Student: The target is a stress responsive A/B barrel domain from Actinomycetes: MPVAHVVTFTFVPGTPPETIAALSDGLRAVSAACTGIESYHHGGDLGLRPGTADYAIAAVFSDRDALARYLTHPEHLRVNADFGPIIAAKSSAQFAAGHQEQKVGRP

The starting binder is this nanobody, numbered sequentially along its chain: QVQLVESGGGLVQAGGSLRLSCAASGITFSFSVMAWYRQDPGKQRALVARITFYGSTAYDDSVKGRFTISRDNAKNTVHLQMNSLKPEDTAVYYCNAYDYSSAKEYWGQGTQVTVSS

Folding the sequences together gives this model.
């Protein structure tokens, strides 16, 4: 059963853009090192609405074991330790990604 | 070629001080987390202290209040000031770098610290 994993971050005020770029590089390396990732998207918030977080990860794993390998991977643990101090708030959810909505009115 | 070159190790009496230095070349220092590890005889390398490129530090509990890690981004150097040294601090100390621009970890060759009772 595929598992969606979604995380949002709010950064400590004044966090330099280059520090966020290094976080993005770290997340890219983690995703490349792990097996069982069906999709992996991450990036800064686009500012399209008020009250949004600063950054998000949206990923789909092939199953719960793939997610567990990702969460416990040494490179993931490194990113958490190195960038934890710039994260003022974090929220996450995991849900079953096997449900697909049929698009209405499209061929 | 990446090089991490440690210096400042040696023999010191208990209660004394040493300052370790690590000169880095061939890495993107401004994207590198720098650290000191130590290896006790017969054990795995253990983190002593680390410092991020944005200045956040962390220490092993056994060295808090006695050791201070610092970095000089203009000179590409990291230092470990070791005060109130104890015989149990005797180990080989290694400079470590993780460069986020390349996603690579690098190690120095180590410097011996020996604290006599």

How does it sit?

Tutor: It lies across two helical stretches of the target. From CDR1, F31 rests on the target's A21 and A22, and V33 on D82. In CDR2, R50 pairs with D82, while F53, Y54 and S56 cover the patch formed by T19, A22, F83, P85 and I86. From CDR3, Y98 and E105 meet R78, and Y100 reaches G26, D82 and F83. These structures, like every verdict on whether a swap helps binding, are computed rather than measured.

Student: Take Y54I. The binder's Y54 lies against T19, P85 and I86 and hydrogen-bonds to the backbone of D82. What happens?

Tutor: The predicted effect is negative. Isoleucine keeps T19 and I86 but loses P85 and the hydrogen bond, so hydrophobic character alone seems insufficient here.

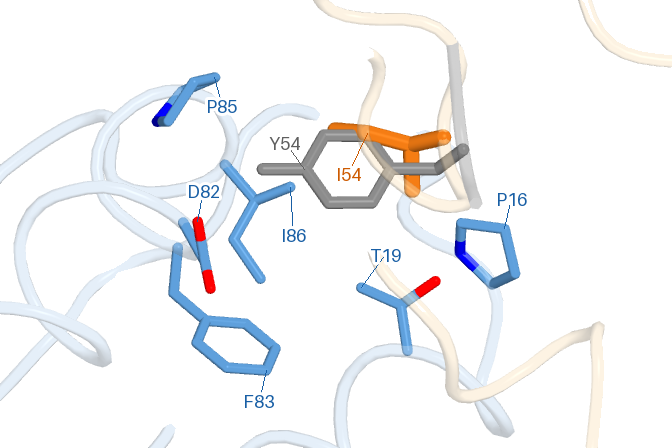
Y54I near the target's T19, D82, P85 and I86, with the old side chain gray, the new one orange and target residues blue. Throughout, dashed lines are the polar contacts of just the one model drawn; the text follows the consensus of the predictions, so the two can differ.

Student: What about Y54H/E105Y? It changes the same tyrosine along with the binder's E105, which forms a salt bridge with R78.

Tutor: That design is a far poorer predicted binder, and the start remains the parent. No reliable pose emerges, so the loss cannot be traced to particular contacts or to either swap alone.

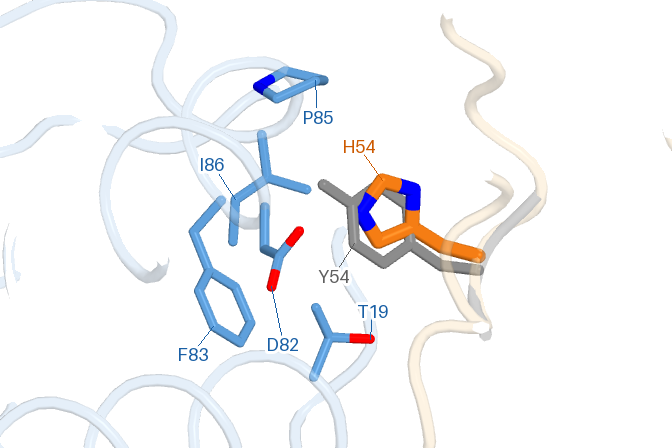
Y54H laid onto the parent's pose, near the target's T19, D82, P85 and I86.

Student: In V33R, the CDR1 valine resting on the target's D82 becomes arginine. How does it fare?

Tutor: It underperforms badly in silico, although R33 both touches D82 and forms a salt bridge with it. The contacts don't explain that. Perhaps a long cation is hard to accommodate where the binder's R50 already pairs with the same aspartate.

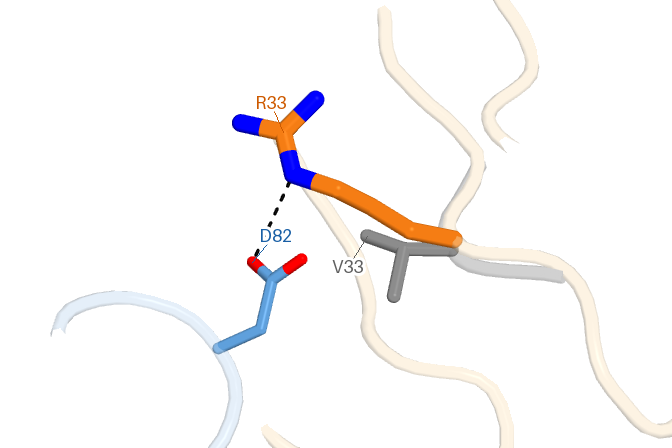
V33R beside the target's D82.

Student: And Y54Q, which puts an amide where the ring meets T19, P85, I86 and the D82 backbone?

Tutor: It is predicted to be very harmful. Q54 touches only I86, though the binder's Y100 picks up R78. Glutamine can form hydrogen bonds, but here it apparently replaces neither the tyrosine's bond nor its broad surface.

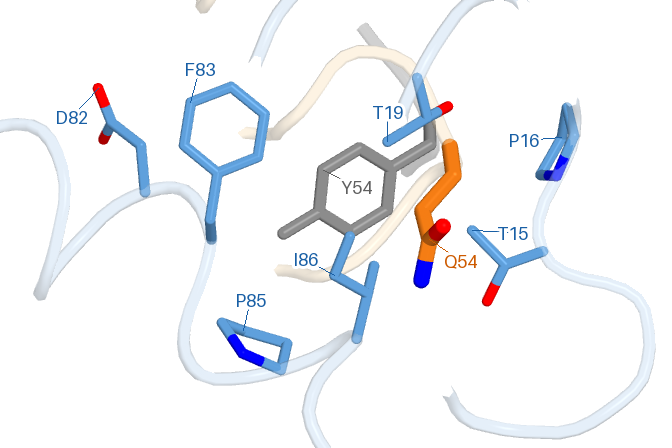
Y54Q among the target's T19, D82, P85 and I86.

Student: F31K/R50K brings in two lysines. The binder's F31 sits on A21 and A22, and R50 bonds to both the A81 backbone and the D82 side chain. What is the result?

Tutor: This design outperforms the start in silico and becomes the parent. K31 touches E18 and A22 and forms a salt bridge with D25, while the neighboring binder residue S30 gains a hydrogen bond to E18. K50 keeps the D82 bridge but lets go of A81. Lysine plausibly suits a helix face flanked by acids better than phenylalanine does, though neither swap is tested alone.

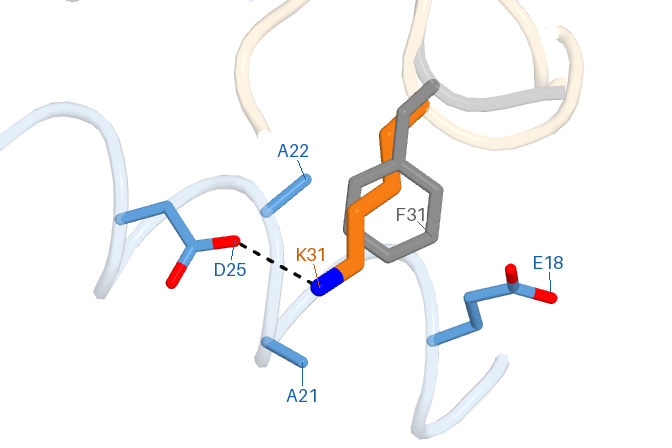
F31K with the target's E18, A21, A22 and D25.

Student: On that parent, what does F53M do? This CDR2 phenylalanine contacts the target's T19, A22 and F83.

Tutor: The predicted effect is positive, so M53 is carried forward with both lysines. It touches only F83, but the binder's K31 now reaches A21 and Y100 reaches A22, while S56 eases away from P85. A slimmer, flexible side chain may let the neighboring loops settle against the helix.

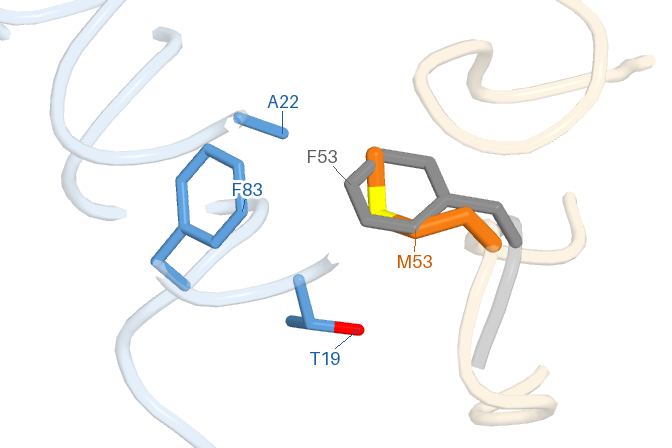
F53M beside the target's T19, A22 and F83.

Student: Consider K31N/S101N. K31 lies along E18, A21 and A22 and pairs with D25, which S101 in CDR3 only grazes.

Tutor: The pair is predicted to bind much more weakly. N31 retains just A22, and N101 still hardly meets D25. Losing the lysine's reach and charge is the likely cause, but a cost from N101 cannot be excluded.

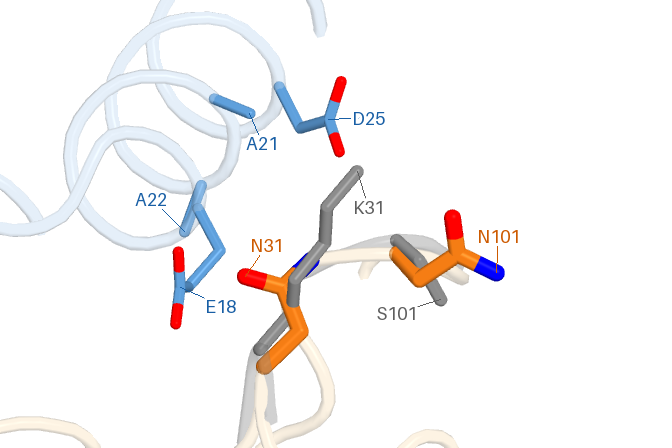
K31N/S101N near the target's E18, A21, A22 and D25.

Student: What of K104R? That CDR3 lysine makes no lasting contact with the target.

Tutor: It is predicted to be harmless but no real gain, so the parent keeps K104. Arginine also stays clear of the target, which probably explains why exchanging these cations matters so little.

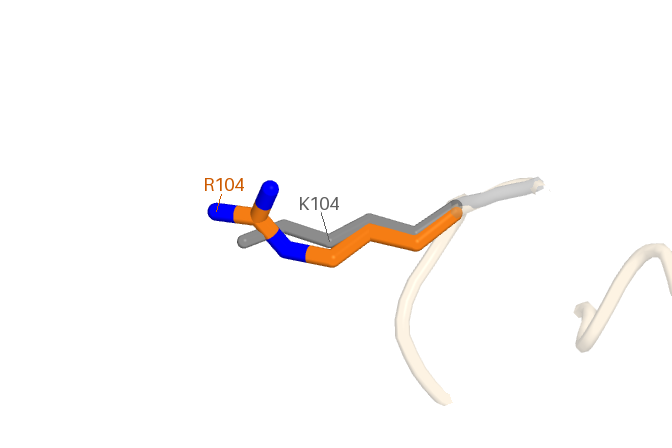
K104R, with no target residue close enough to be drawn.

Student: Y54G removes the side chain that spans T19, P85 and I86 and bonds to the D82 backbone. How does that compare?

Tutor: It is a poorer predicted binder than the parent. G54 has no stable contact, while the binder's T52 comes to rest on D82 and S56 on P85. Those neighbors may offset part of the loss.

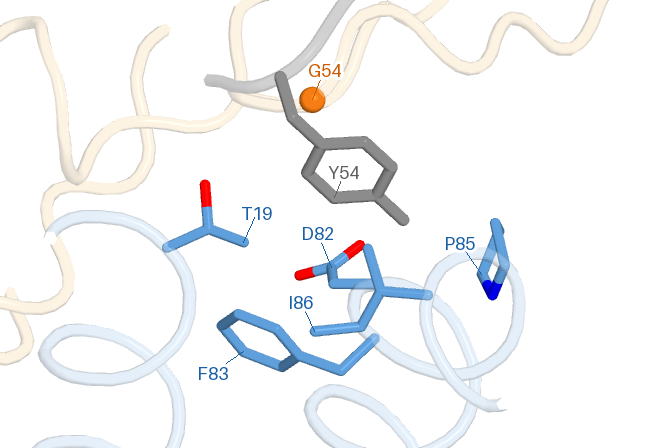
Y54G near the target's T19, D82, P85 and I86.

Student: And Y54W, with a larger ring system at that same site?

Tutor: The predicted effect is strongly negative. Tryptophan touches T19, D82, F83, P85 and I86, yet lacks the backbone hydrogen bond. Since even glycine costs less, that bond is unlikely to be the whole story, and the bulkier ring may fit awkwardly. Touching more residues does not guarantee a better design.

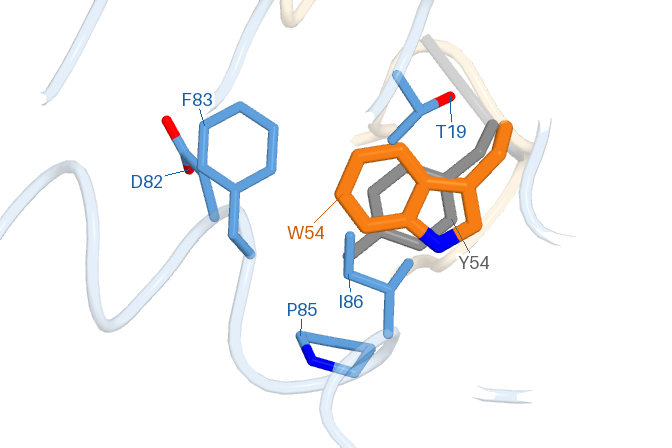
Y54W among the target's T19, D82, F83, P85 and I86.

Student: In the parent, CDR3's Y100 lies against A22, G26, R78, D82 and F83 and hydrogen-bonds to D82. What does Y100F give?

Tutor: A much poorer predicted binder. Phenylalanine keeps all that packing but loses the hydrogen bond. Because the two residues differ only by a hydroxyl, this is good evidence that the bond to D82 matters.

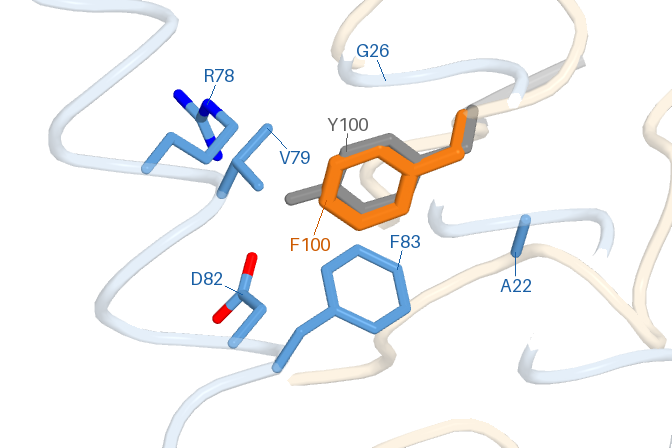
Y100F among the target's A22, G26, R78, D82 and F83.

Student: How about K31Y/Y98K? K31 has its D25 salt bridge and nearby packing, and the binder's Y98 hydrogen-bonds to E75 and leans on R78.

Tutor: It underperforms by a wide margin in silico. The nanobody shifts position, neither new residue holds a contact, and Y100 loses R78. Giving up attachments to both helical stretches may unseat the binder, though the swaps' separate shares are unknown.

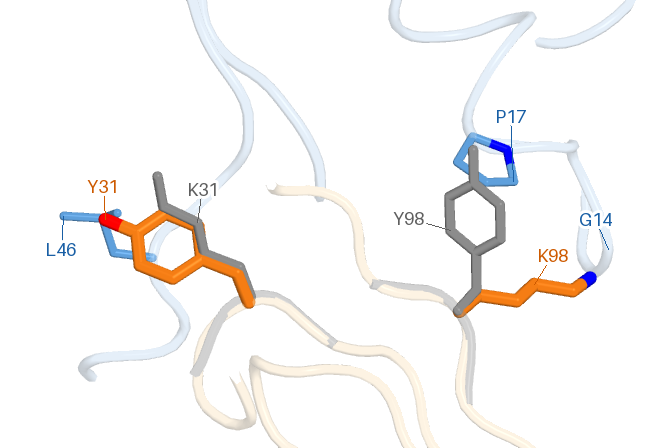
K31Y/Y98K with the parent laid onto the new pose, near the target's G14, P17 and L46.

Student: Y54V/Y98D replaces both the tyrosine over T19, P85 and I86 and the one at E75 and R78. What is predicted?

Tutor: The effect is heavily negative, with no trustworthy pose to inspect. Valine cannot supply a side-chain hydrogen bond, and aspartate might be repelled by the target's E75, but both explanations are conjecture.

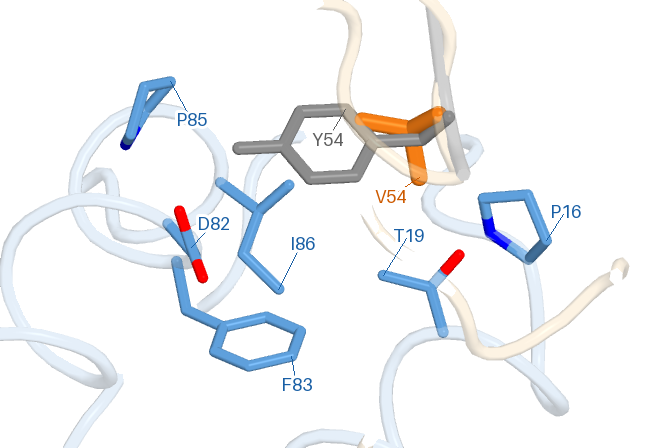
Y54V laid onto the parent's pose, near the target's T19, D82, P85 and I86.

Student: Y100T offers a hydroxyl on a short side chain, in place of the ring that packs between the helices and bonds to D82. How does it do?

Tutor: It is predicted to be severely harmful, and its placement is too uncertain to read contacts from. Taken with Y100F, it suggests that the site needs both the hydroxyl and the ring that positions it.

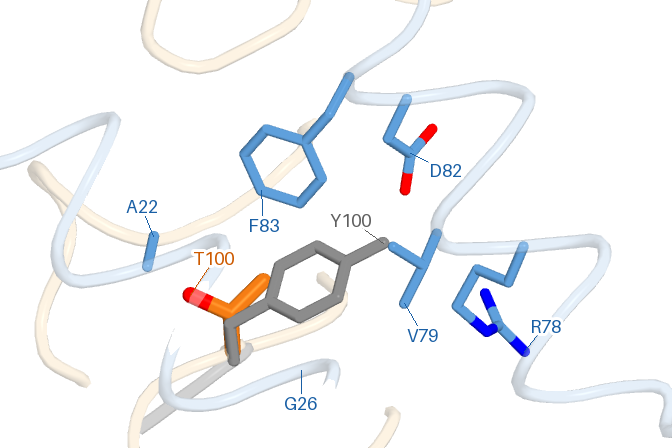
Y100T laid onto the parent's pose, near the target's A22, G26, R78, D82 and F83.

Student: What about S56L? In the parent, this CDR2 serine only brushes the target's P85.

Tutor: The swap is predicted to be helpful, and the design becomes the new parent. Leucine packs against P85, probably because its longer, nonpolar side chain can cover a proline ring that serine scarcely reaches.

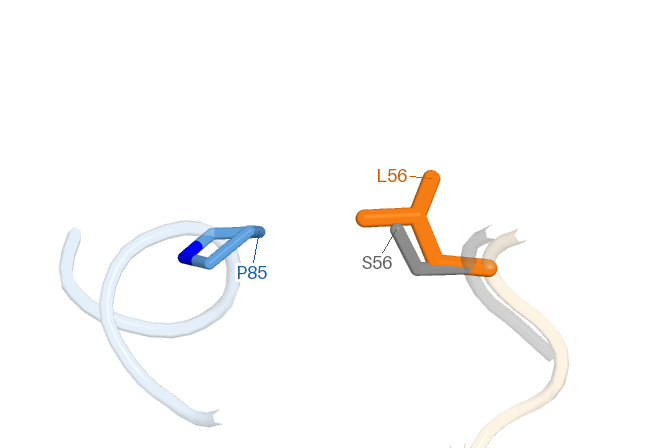
S56L beside the target's P85.

Student: With L56 in place, what does Y54E do to the site at T19, P85, I86 and the D82 backbone?

Tutor: That design falls far short of the parent in silico. E54 keeps T19 and I86 but loses P85 and the hydrogen bond, and the binder's K31 slips off A21. A carboxylate probably suits this largely nonpolar patch poorly, and it cannot donate a hydrogen bond to a backbone carbonyl.

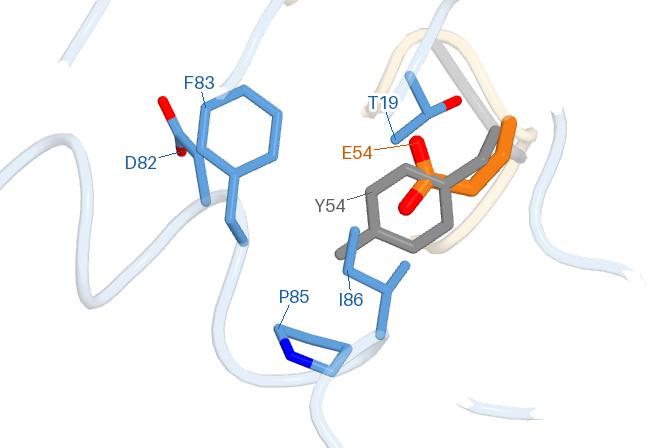
Y54E among the target's T19, D82, P85 and I86.

Student: And Y54R/Y100I, changing the two tyrosines that bond to D82, one beside P85 and one beside G26?

Tutor: It is a far poorer predicted binder, without a dependable pose. The swaps cannot be separated, but the result agrees with the losses predicted when either tyrosine is replaced alone.

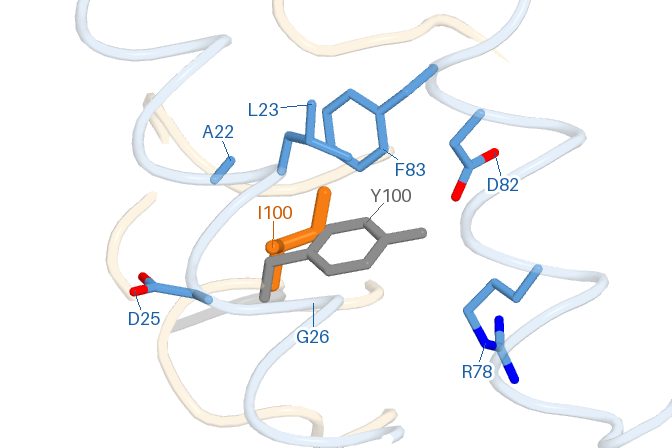
Y100I laid onto the parent's pose, near the target's A22, G26, R78, D82 and F83.

Student: What happens with S101G, at the CDR3 serine that just skims the target's D25?

Tutor: The predicted effect is neutral, and the parent keeps its serine. Glycine makes the same marginal contact, so the serine side chain seems to contribute little.

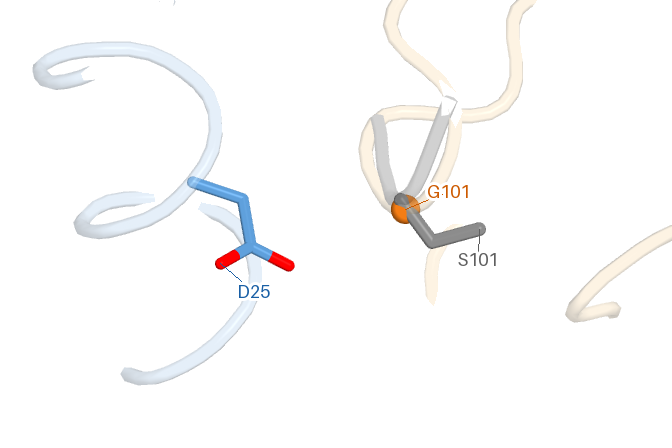
S101G near the target's D25.

Student: Which design is best overall?

Tutor: The one carrying F31K/R50K/F53M/S56L, a far better predicted binder than the start, with a confidently modelled interface. Its sequence is: QVQLVESGGGLVQAGGSLRLSCAASGITFSKSVMAWYRQDPGKQRALVAKITMYGLTAYDDSVKGRFTISRDNAKNTVHLQMNSLKPEDTAVYYCNAYDYSSAKEYWGQGTQVTVSS

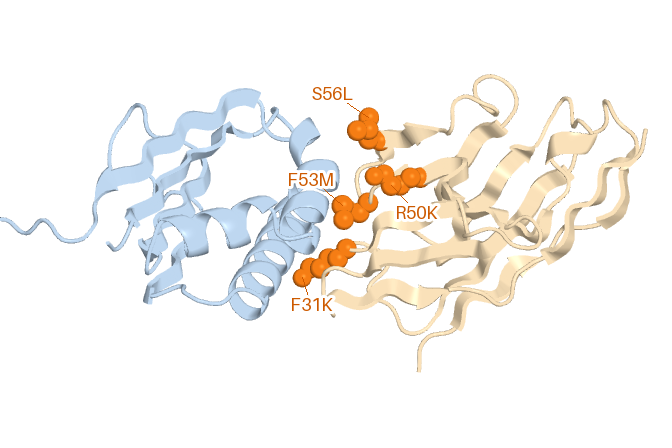
The whole final complex, with the target pale blue, the binder pale orange and the side chains that differ from the start as orange spheres.

Student: So what does this target want from a binder?

Tutor: The predictions favor an interface centered on the target's D82. Tyrosine at binder position 100 bonds to it while packing between the helices, and tyrosine at 54 bonds to its backbone while covering T19, P85 and I86. Valine at 33 rests against it, and lysine at 50 supplies a salt bridge.

Around that center, they favor lysine at 31 facing D25, flexible methionine at 53, which touches T19 and F83 in the final model, and nonpolar leucine at 56 on P85. Y98 at E75 and R78 looks worth keeping, although it is only ever changed alongside another residue. Positions 101 and 104 tolerate glycine and arginine respectively, without predicted gain.

They disfavor arginine at 33, despite its added salt bridge, and every tested replacement of Y54 or Y100, even by another aromatic residue.